# Tuning a nanobody against acylphosphatase

The target is acylphosphatase from a Gemmatimonadota bacterium.

Target sequence: MSQGASAPETRRAFRVVGRVQGVGFRWWAFRHARELGLHGTVRNARDGSVELQVAGPPEAVERFRALMAAGPPGANVRGVEDLGAPDRPLPPTFEIVG

Starting nanobody, numbered sequentially along the chain: QVQLVESGGGLVQAGDSLRLSCAASGLVSSIALAGWFRQAPGREREFVASISSGGSTDYGTDSVKGRFAISRDNAKNTMYLQMNSLKPEDTAVYYCAALVRTSSGLLAEYWGQGTQVTVSS

Predicted complex (target, then binder):
Amino acid sequence: MSQGASAPETRRAFRVVGRVQGVGFRWWAFRHARELGLHGTVRNARDGSVELQVAGPPEAVERFRALMAAGPPGANVRGVEDLGAPDRPLPPTFEIVG
Amino acid sequence: QVQLVESGGGLVQAGDSLRLSCAASGLVSSIALAGWFRQAPGREREFVASISSGGSTDYGTDSVKGRFAISRDNAKNTMYLQMNSLKPEDTAVYYCAALVRTSSGLLAEYWGQGTQVTVSS
Repeated sequence: MSQGASAPETRRAFRVVGRVQGVGFRWWAFRHARELGLHGTVRNARDGSVELQVAGPPEAVERFRALMAAGPPGANVRGVEDLGAPDRPLPPTFEIVG
Repeated sequence: QVQLVESGGGLVQAGDSLRLSCAASGLVSSIALAGWFRQAPGREREFVASISSGGSTDYGTDSVKGRFAISRDNAKNTMYLQMNSLKPEDTAVYYCAALVRTSSGLLAEYWGQGTQVTVSS
């Protein structure tokens, strides 16, 4: 008998700091989130960081974090800050929100 | 179902300007992110510029950002790349790309066929 509930998901927020805006980071994030089956959001923050919120299988979230730490060509990622779990539900798809 | 069509490429002299256009047609609910990539012979495709539905822009390098400006007309589902002070290093095929939300509600990535830009010294 299959239980119809969705598999448990890990939900995480990250702040990516460095030279990370103006380098196509949001497109990079979308492509990798799609490849990994993640949903959530990405935006350019006013302080120059890129903020991400993702949900999905724990191993996919960890792989996504590693990809964000690398960044697209032209980026210089100084760090990825783990902000814990988002307080609000995430969209069912991966969205670019700012 | 969605088609992106570029126009405005050509042969110009160093220092000249060109304006590229990219029109989207088909089953488009919205365009979350629209942009340009370029590929010079023997090189990997590189990101040039993008613009979100809210108008937030990205550029691939500082030298591009100072010379190129991306814009969009949401009513026409068209985006533009204004390229000023062109250099021979800008010679490439320029591809329009977009992350489009279709009627299914999912984002998908679409690409145009490309337009050649050649900048002679």

None of these binders has been made or assayed, so every structure and binding effect is a prediction.

## The CDR loops and the target helix

Trial 1 makes A98P/L107Y in CDR3, and predicted binding is much weaker than for the starting design, our first baseline. Binder A98 only grazed target W27, and L107 brushed target F30 and F94. The variant has no reliable placement on the target. Proline may distort the loop or tyrosine may crowd it, but the pair cannot be separated.

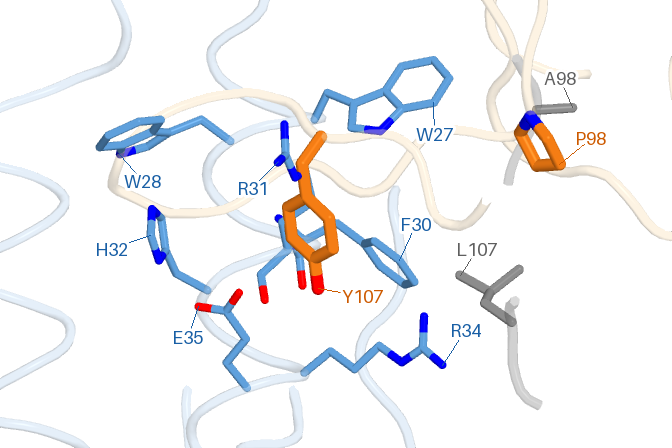
A98P/L107Y laid onto the baseline pose near target W27, F30, R31 and R34, with old side chains gray, new ones orange and target residues blue. The close-ups each come from a single predicted structure, whose polar contacts are dashed; the text counts only contacts that most of the models share.

In trial 2, E109I in CDR3 leaves predicted binding about the same. Glutamate's hydrogen bond to target W27 gives way to nonpolar contact with W27 and F30. Elsewhere, binder F47 reaches target G22, but D58 loses its packing against target G22 and G24, and Y59 its backbone hydrogen bond to G22. The gains and losses may cancel.

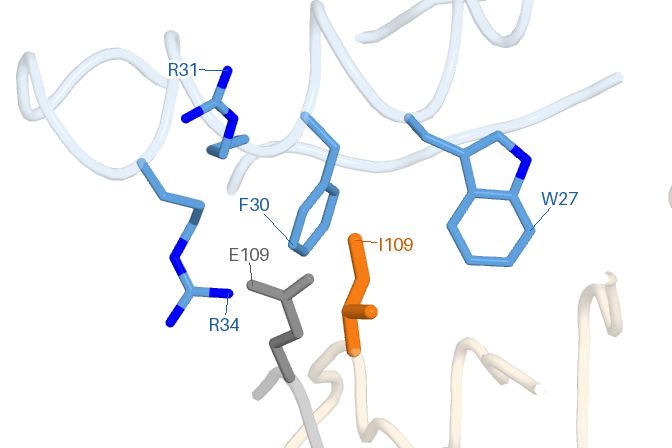
E109I beside target W27, F30, R31 and R34.

Trial 3, S50K/S56I in CDR2, brings a large predicted loss. Binder S50 lay against target W27, S56 hydrogen-bonded to target R26, and the variant cannot be positioned with confidence. Lysine adds length and positive charge near that arginine, while isoleucine removes a bonding hydroxyl. Either could be responsible.

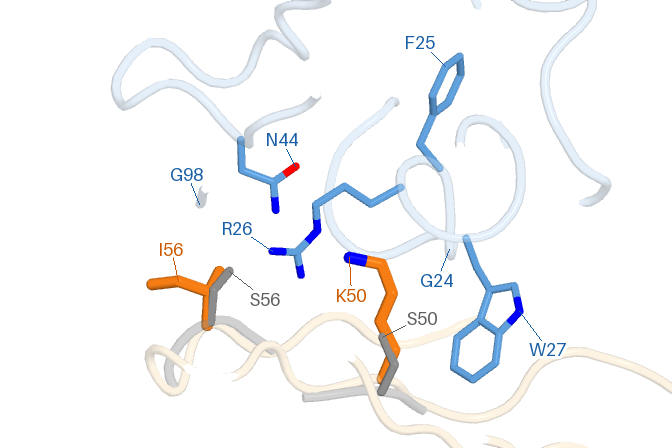
S50K/S56I laid onto the baseline pose near target R26, W27 and N44.

L33G in CDR1, trial 4, is expected to hurt. Leucine rested against target W27 and I96, whereas glycine hardly reaches W27. The pose shifts, and despite some new contacts, binder S50 loses target W27 and Y59 loses its bond to target G22. The leucine's nonpolar bulk probably helps seat the nanobody.

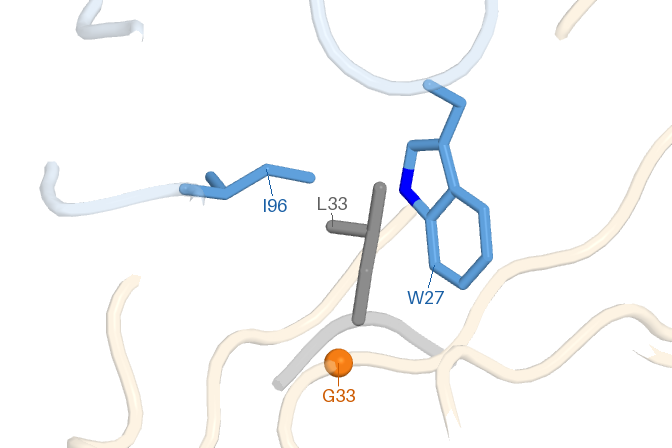
L33G beside target W27 and I96.

Trial 5 combines S50R in CDR2 with L99F in CDR3, and predicted binding falls sharply. Both original residues touched target W27, with L99 also meeting target F30, and no dependable pose remains. Two larger side chains may overfill the space around the tryptophan. Both long, positive replacements for S50 have now accompanied large losses, though neither came alone.

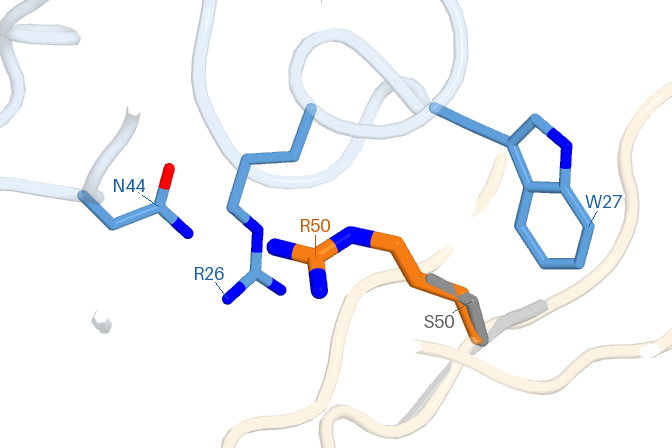
S50R laid onto the baseline pose near target R26, W27 and N44.

Trial 6 pairs L33A in CDR1 with A98K in CDR3 and is expected to hurt badly. The binder's placement becomes uncertain. Alanine trims the leucine that covered target W27 and I96, echoing trial 4, while lysine puts a long, charged chain where alanine just skimmed W27. Both may contribute.

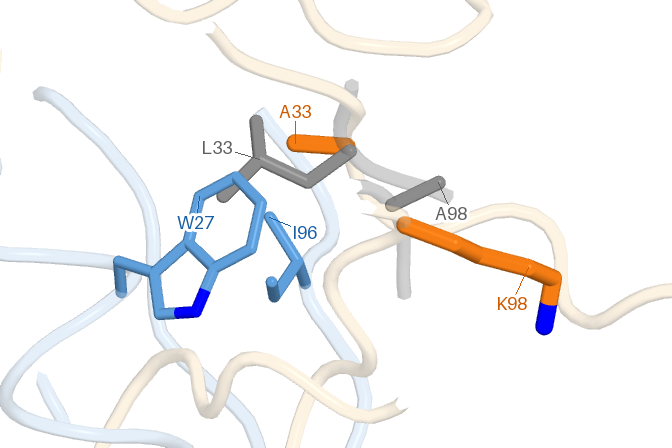
L33A/A98K laid onto the baseline pose near target W27 and I96.

## CDR3 and the aromatic patch

With A108Y/E109L in CDR3, trial 7 gives stronger predicted binding and becomes the baseline. Binder L109 trades glutamate's hydrogen bond for packing against target W27 and F30, a natural fit for leucine. Position 108 has no lasting target contact before or after. In the framework, binder E44 gains target P73 and F47 gains target G22 and W27, while D58 and Y59 lose the same contacts as in trial 2. Since isoleucine at 109 made similar contacts without a gain, the benefit could come from leucine's shape, an indirect effect of Y108, or both.

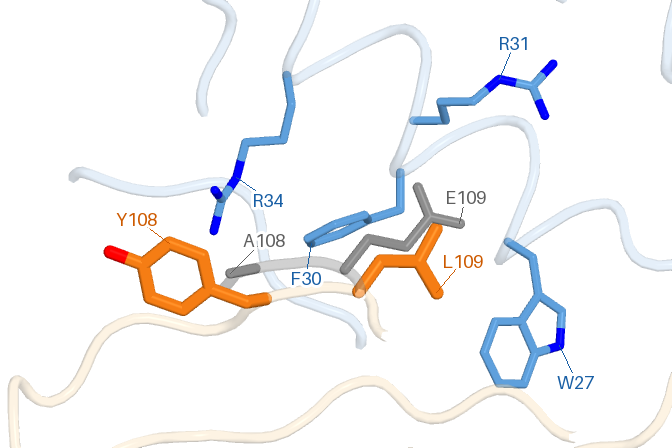
A108Y/E109L beside target W27, F30, R31 and R34.

Trial 8, R101I/L109Y in CDR3, produces a large predicted loss. The variant, which has no trustworthy pose, gives up the salt bridge from binder R101 to target E95. It also places a larger ring where leucine fitted against target W27 and F30. Lost charge pairing and crowding are both plausible causes.

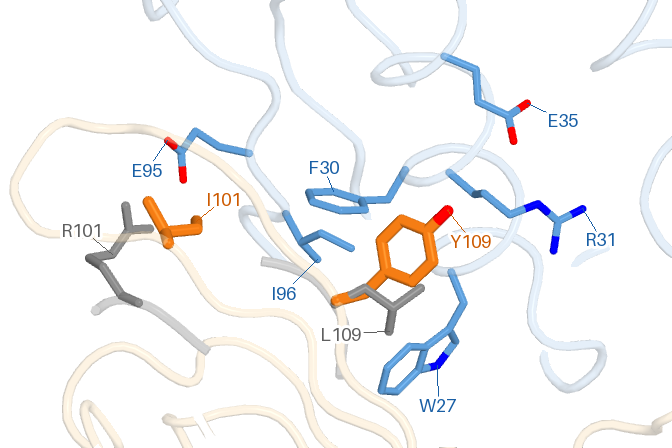
R101I/L109Y laid onto the baseline pose near target W27, F30 and E95.

V100I in CDR3, trial 9, makes no appreciable difference to predicted binding. Neither side chain holds a steady contact with the target, so the extra carbon presumably has little to act on. The baseline keeps valine.

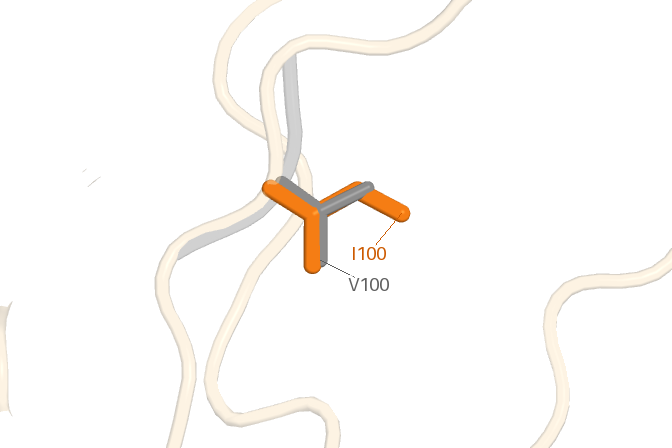
V100I, with no target residue near enough to draw.

For trial 10, L99Y in CDR3, predicted binding is weaker. Leucine lay against target W27, F30 and I96. Tyrosine keeps the aromatic partners but leaves I96 for target R31 and R34. The pose shifts, forming contacts elsewhere while separating binder E44 from target P73 and F47 from target G22. The ring touches more residues, yet seems to displace the binder from a better fit.

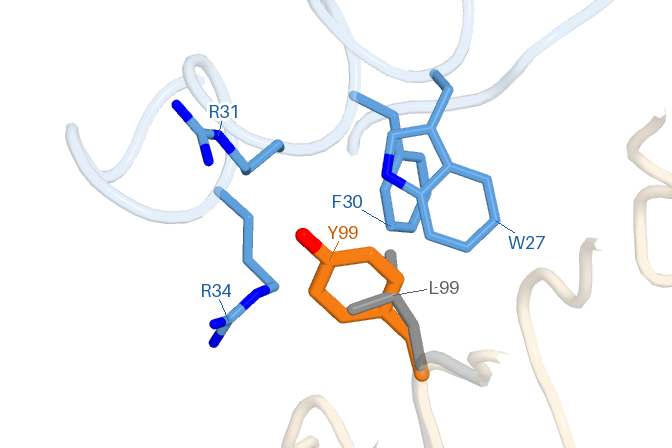
L99Y near target W27, F30, R31 and R34, with the old binder laid onto the new pose.

## CDR2 and the loop around target G22

Trial 11 introduces G35I in CDR1 and Y59W in CDR2, and predicted binding is far weaker. Binder G35 had only slight contact with target W27, as did Y59 with target G22, and the variant finds no convincing pose. A slight contact need not mean spare room, and either larger residue might clash or disturb the nanobody's own fold.

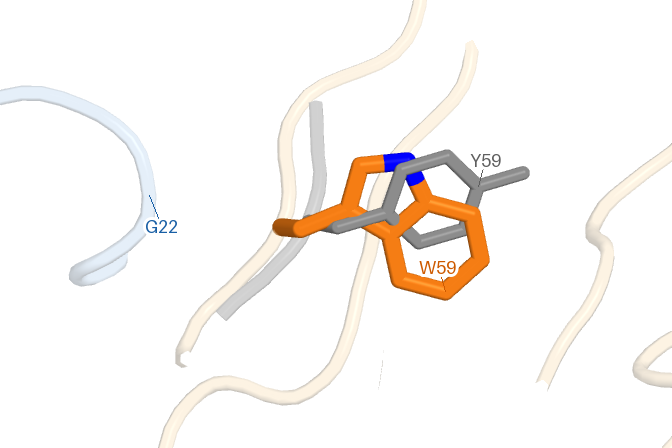
Y59W laid onto the baseline pose beside target G22.

Trial 12, Y59N in CDR2 with A98I in CDR3, yields a predicted loss. Binder position 59 still skims target G22, position 98 still skims target W27, and L106 gains contact with target T93. These contacts do not explain the result.

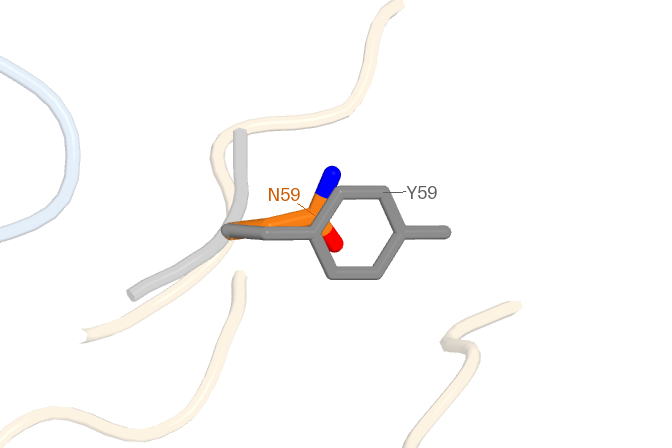
Y59N, with no target residue near enough to draw.

The CDR2 change D58E, trial 13, is expected to help, and it joins the baseline. Glutamate keeps aspartate's salt bridge to target R26 and its hydrogen bonds to target N44 and the G22 backbone. It also settles against G22. The extra methylene probably lets the same charged group reach its partners while filling a little more space.

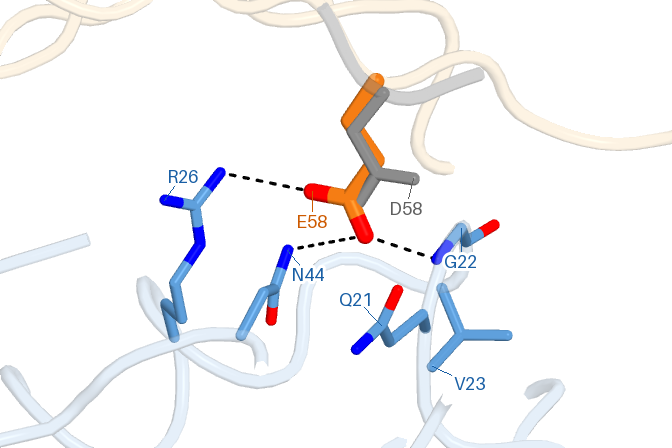
D58E among target Q21, G22, V23, R26 and N44.

## CDR3 and the edges of the site

Trial 14 makes L106P in CDR3, a predicted gain that is carried into the baseline. Leucine only brushed target T93, whereas proline sits against it. Binder S50 also exchanges its hydrogen bond to target R26 and its packing on W27 for a hydrogen bond to W27. Proline restricts the backbone and may hold the loop in a shape suited to the target.

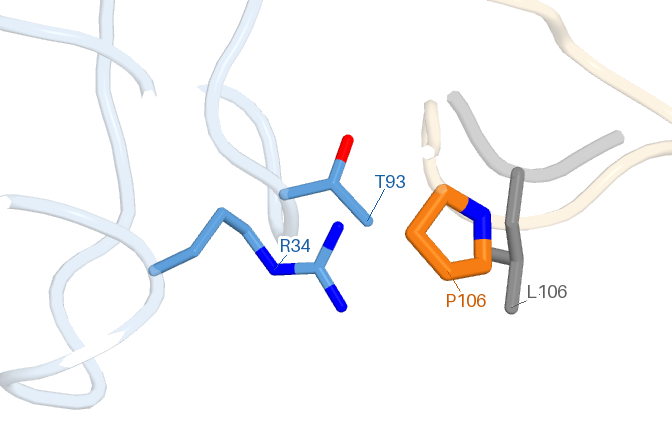
L106P near target R34 and T93.

In trial 15, E58Y in CDR2 with L107I in CDR3 is expected to hurt severely. No well-defined pose emerges. Binder L107 had lain against target F30 and E95, with a backbone hydrogen bond to target R34. E58 had bonded to target G22, R26 and N44, and a neutral tyrosine cannot replace its salt bridge. That is a likely cause, though isoleucine may share the blame.

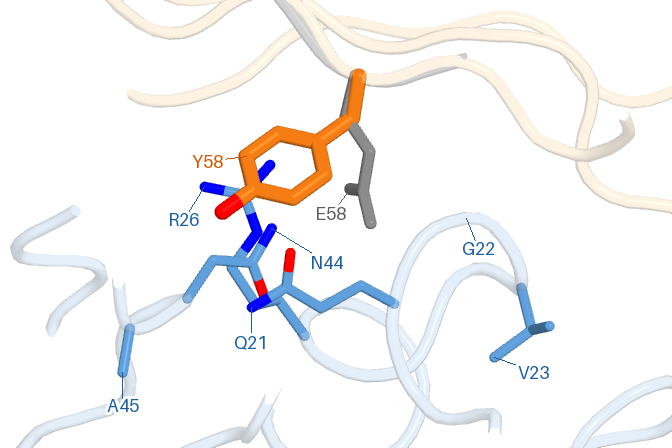
E58Y laid onto the baseline pose near target G22, R26 and N44.

Trial 16, A98V/L107I in CDR3, weakens predicted binding. Valine, like alanine, scarcely meets target W27. Isoleucine keeps target F30 and the backbone bond to R34 but loses E95, and binder S50 switches its hydrogen bond from target W27 back to R26. Both new residues branch close to the backbone, which may suit this loop poorly. Because L107I recurs here with a milder loss, E58Y looks the likelier source of the severity in trial 15.

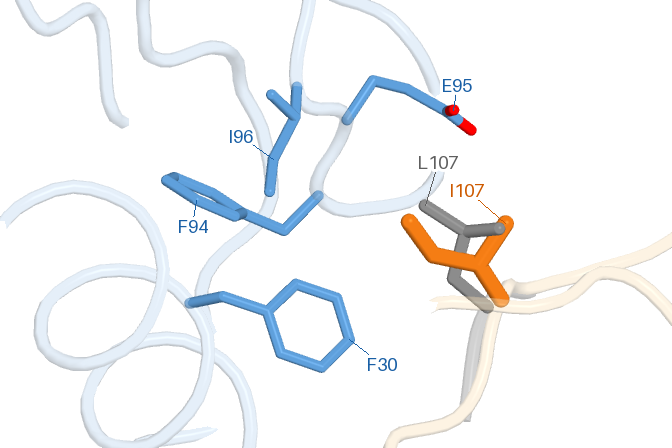
L107I near target F30, F94, E95 and I96.

L107R/Y108R in CDR3, trial 17, is a predicted loss. Binder R107 keeps the backbone bond to target R34 and forms a salt bridge with target E95, but gives up target F30. Y108, which by now rests against R34, becomes an arginine with no steady contact, perhaps through charge repulsion. Binder L99 also loses target W27. The new salt bridge apparently cannot make up for the lost packing.

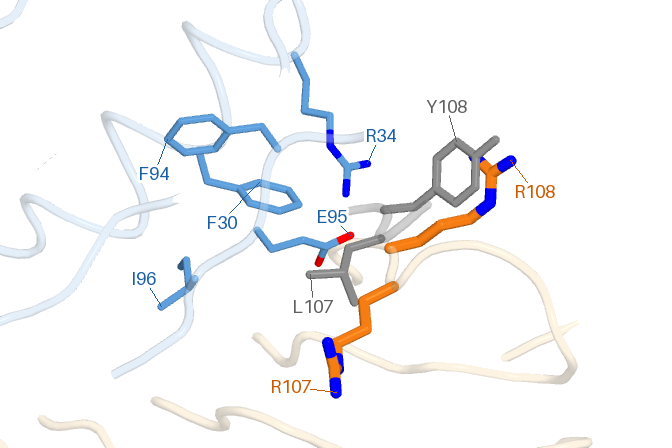
L107R/Y108R near target F30, R34 and E95.

Trial 18 makes Y59Q in CDR2, and predicted binding is essentially unchanged, so tyrosine stays. Both residues only graze target G22, and the loss of binder L107's contact with target E95 has no evident cost. The ring seems dispensable, hinting that A98I mattered more in trial 12, although asparagine and glutamine need not behave alike.

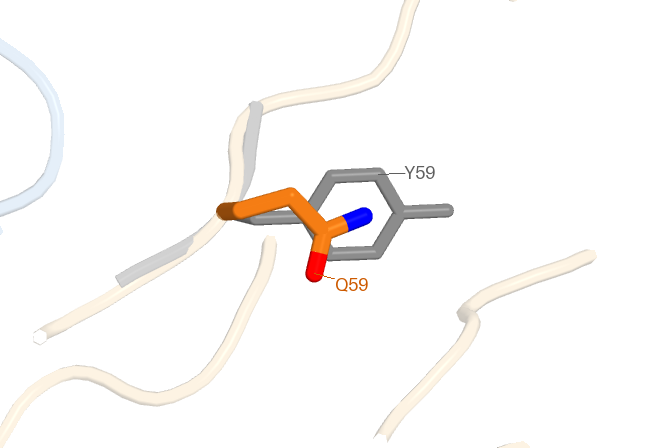
Y59Q, with no target residue near enough to draw.

With R101G in CDR3, trial 19, predicted binding is much weaker. Glycine loses the salt bridge to target E95 and makes no steady contact in its place. Binder L107 also slips off E95, and S50 trades its hydrogen bond to target W27 for packing. The charge pair probably anchors this end of the loop, which glycine may loosen further. Removing R101 could therefore account for much of the loss in trial 8.

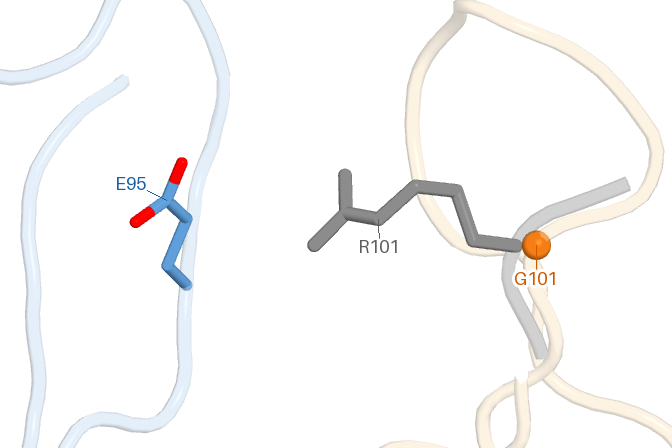
R101G beside target E95.

## What the target wants from a binder

The best design is the baseline from trial 14, carrying D58E/L106P/A108Y/E109L. Its modelled interface is confident, and its predicted binding is much stronger than that of the starting nanobody.

Final sequence: QVQLVESGGGLVQAGDSLRLSCAASGLVSSIALAGWFRQAPGREREFVASISSGGSTEYGTDSVKGRFAISRDNAKNTMYLQMNSLKPEDTAVYYCAALVRTSSGPLYLYWGQGTQVTVSS

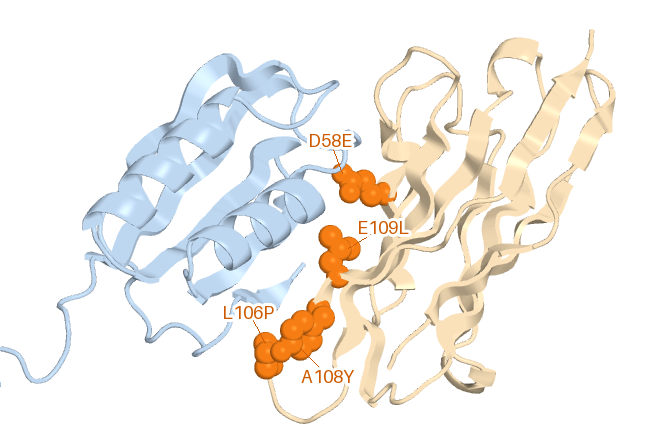
The final complex, with the target pale blue, the binder pale orange and the changed side chains as orange spheres.

The predictions favor a close nonpolar fit around target W27 and F30 on the helix. Binder L33, F37, F47, A97, L99 and L109 surround W27, S50 hydrogen-bonds to it, and L99, L107 and L109 cover F30. Leucine suits this patch, where both shrinking L33 to glycine and enlarging L99 to tyrosine are expected to hurt.

On either side, the predictions favor complementary charges. Glutamate at binder position 58 pairs with target R26 and bonds to G22 and N44, while arginine at 101 pairs with target E95. At the rim, proline at 106 fits against target T93, and tyrosine at 108, introduced together with L109, rests against target R34. Conservative change at 100 and glutamine at 59 make little predicted difference.

The predictions argue against removing either salt bridge or trading the packing of L107 and Y108 for positive charge. They also suggest leaving the small residues at binder positions 35, 50 and 98 alone. Every variant that enlarged one of them shows a predicted loss, although each carried a second change that may share responsibility.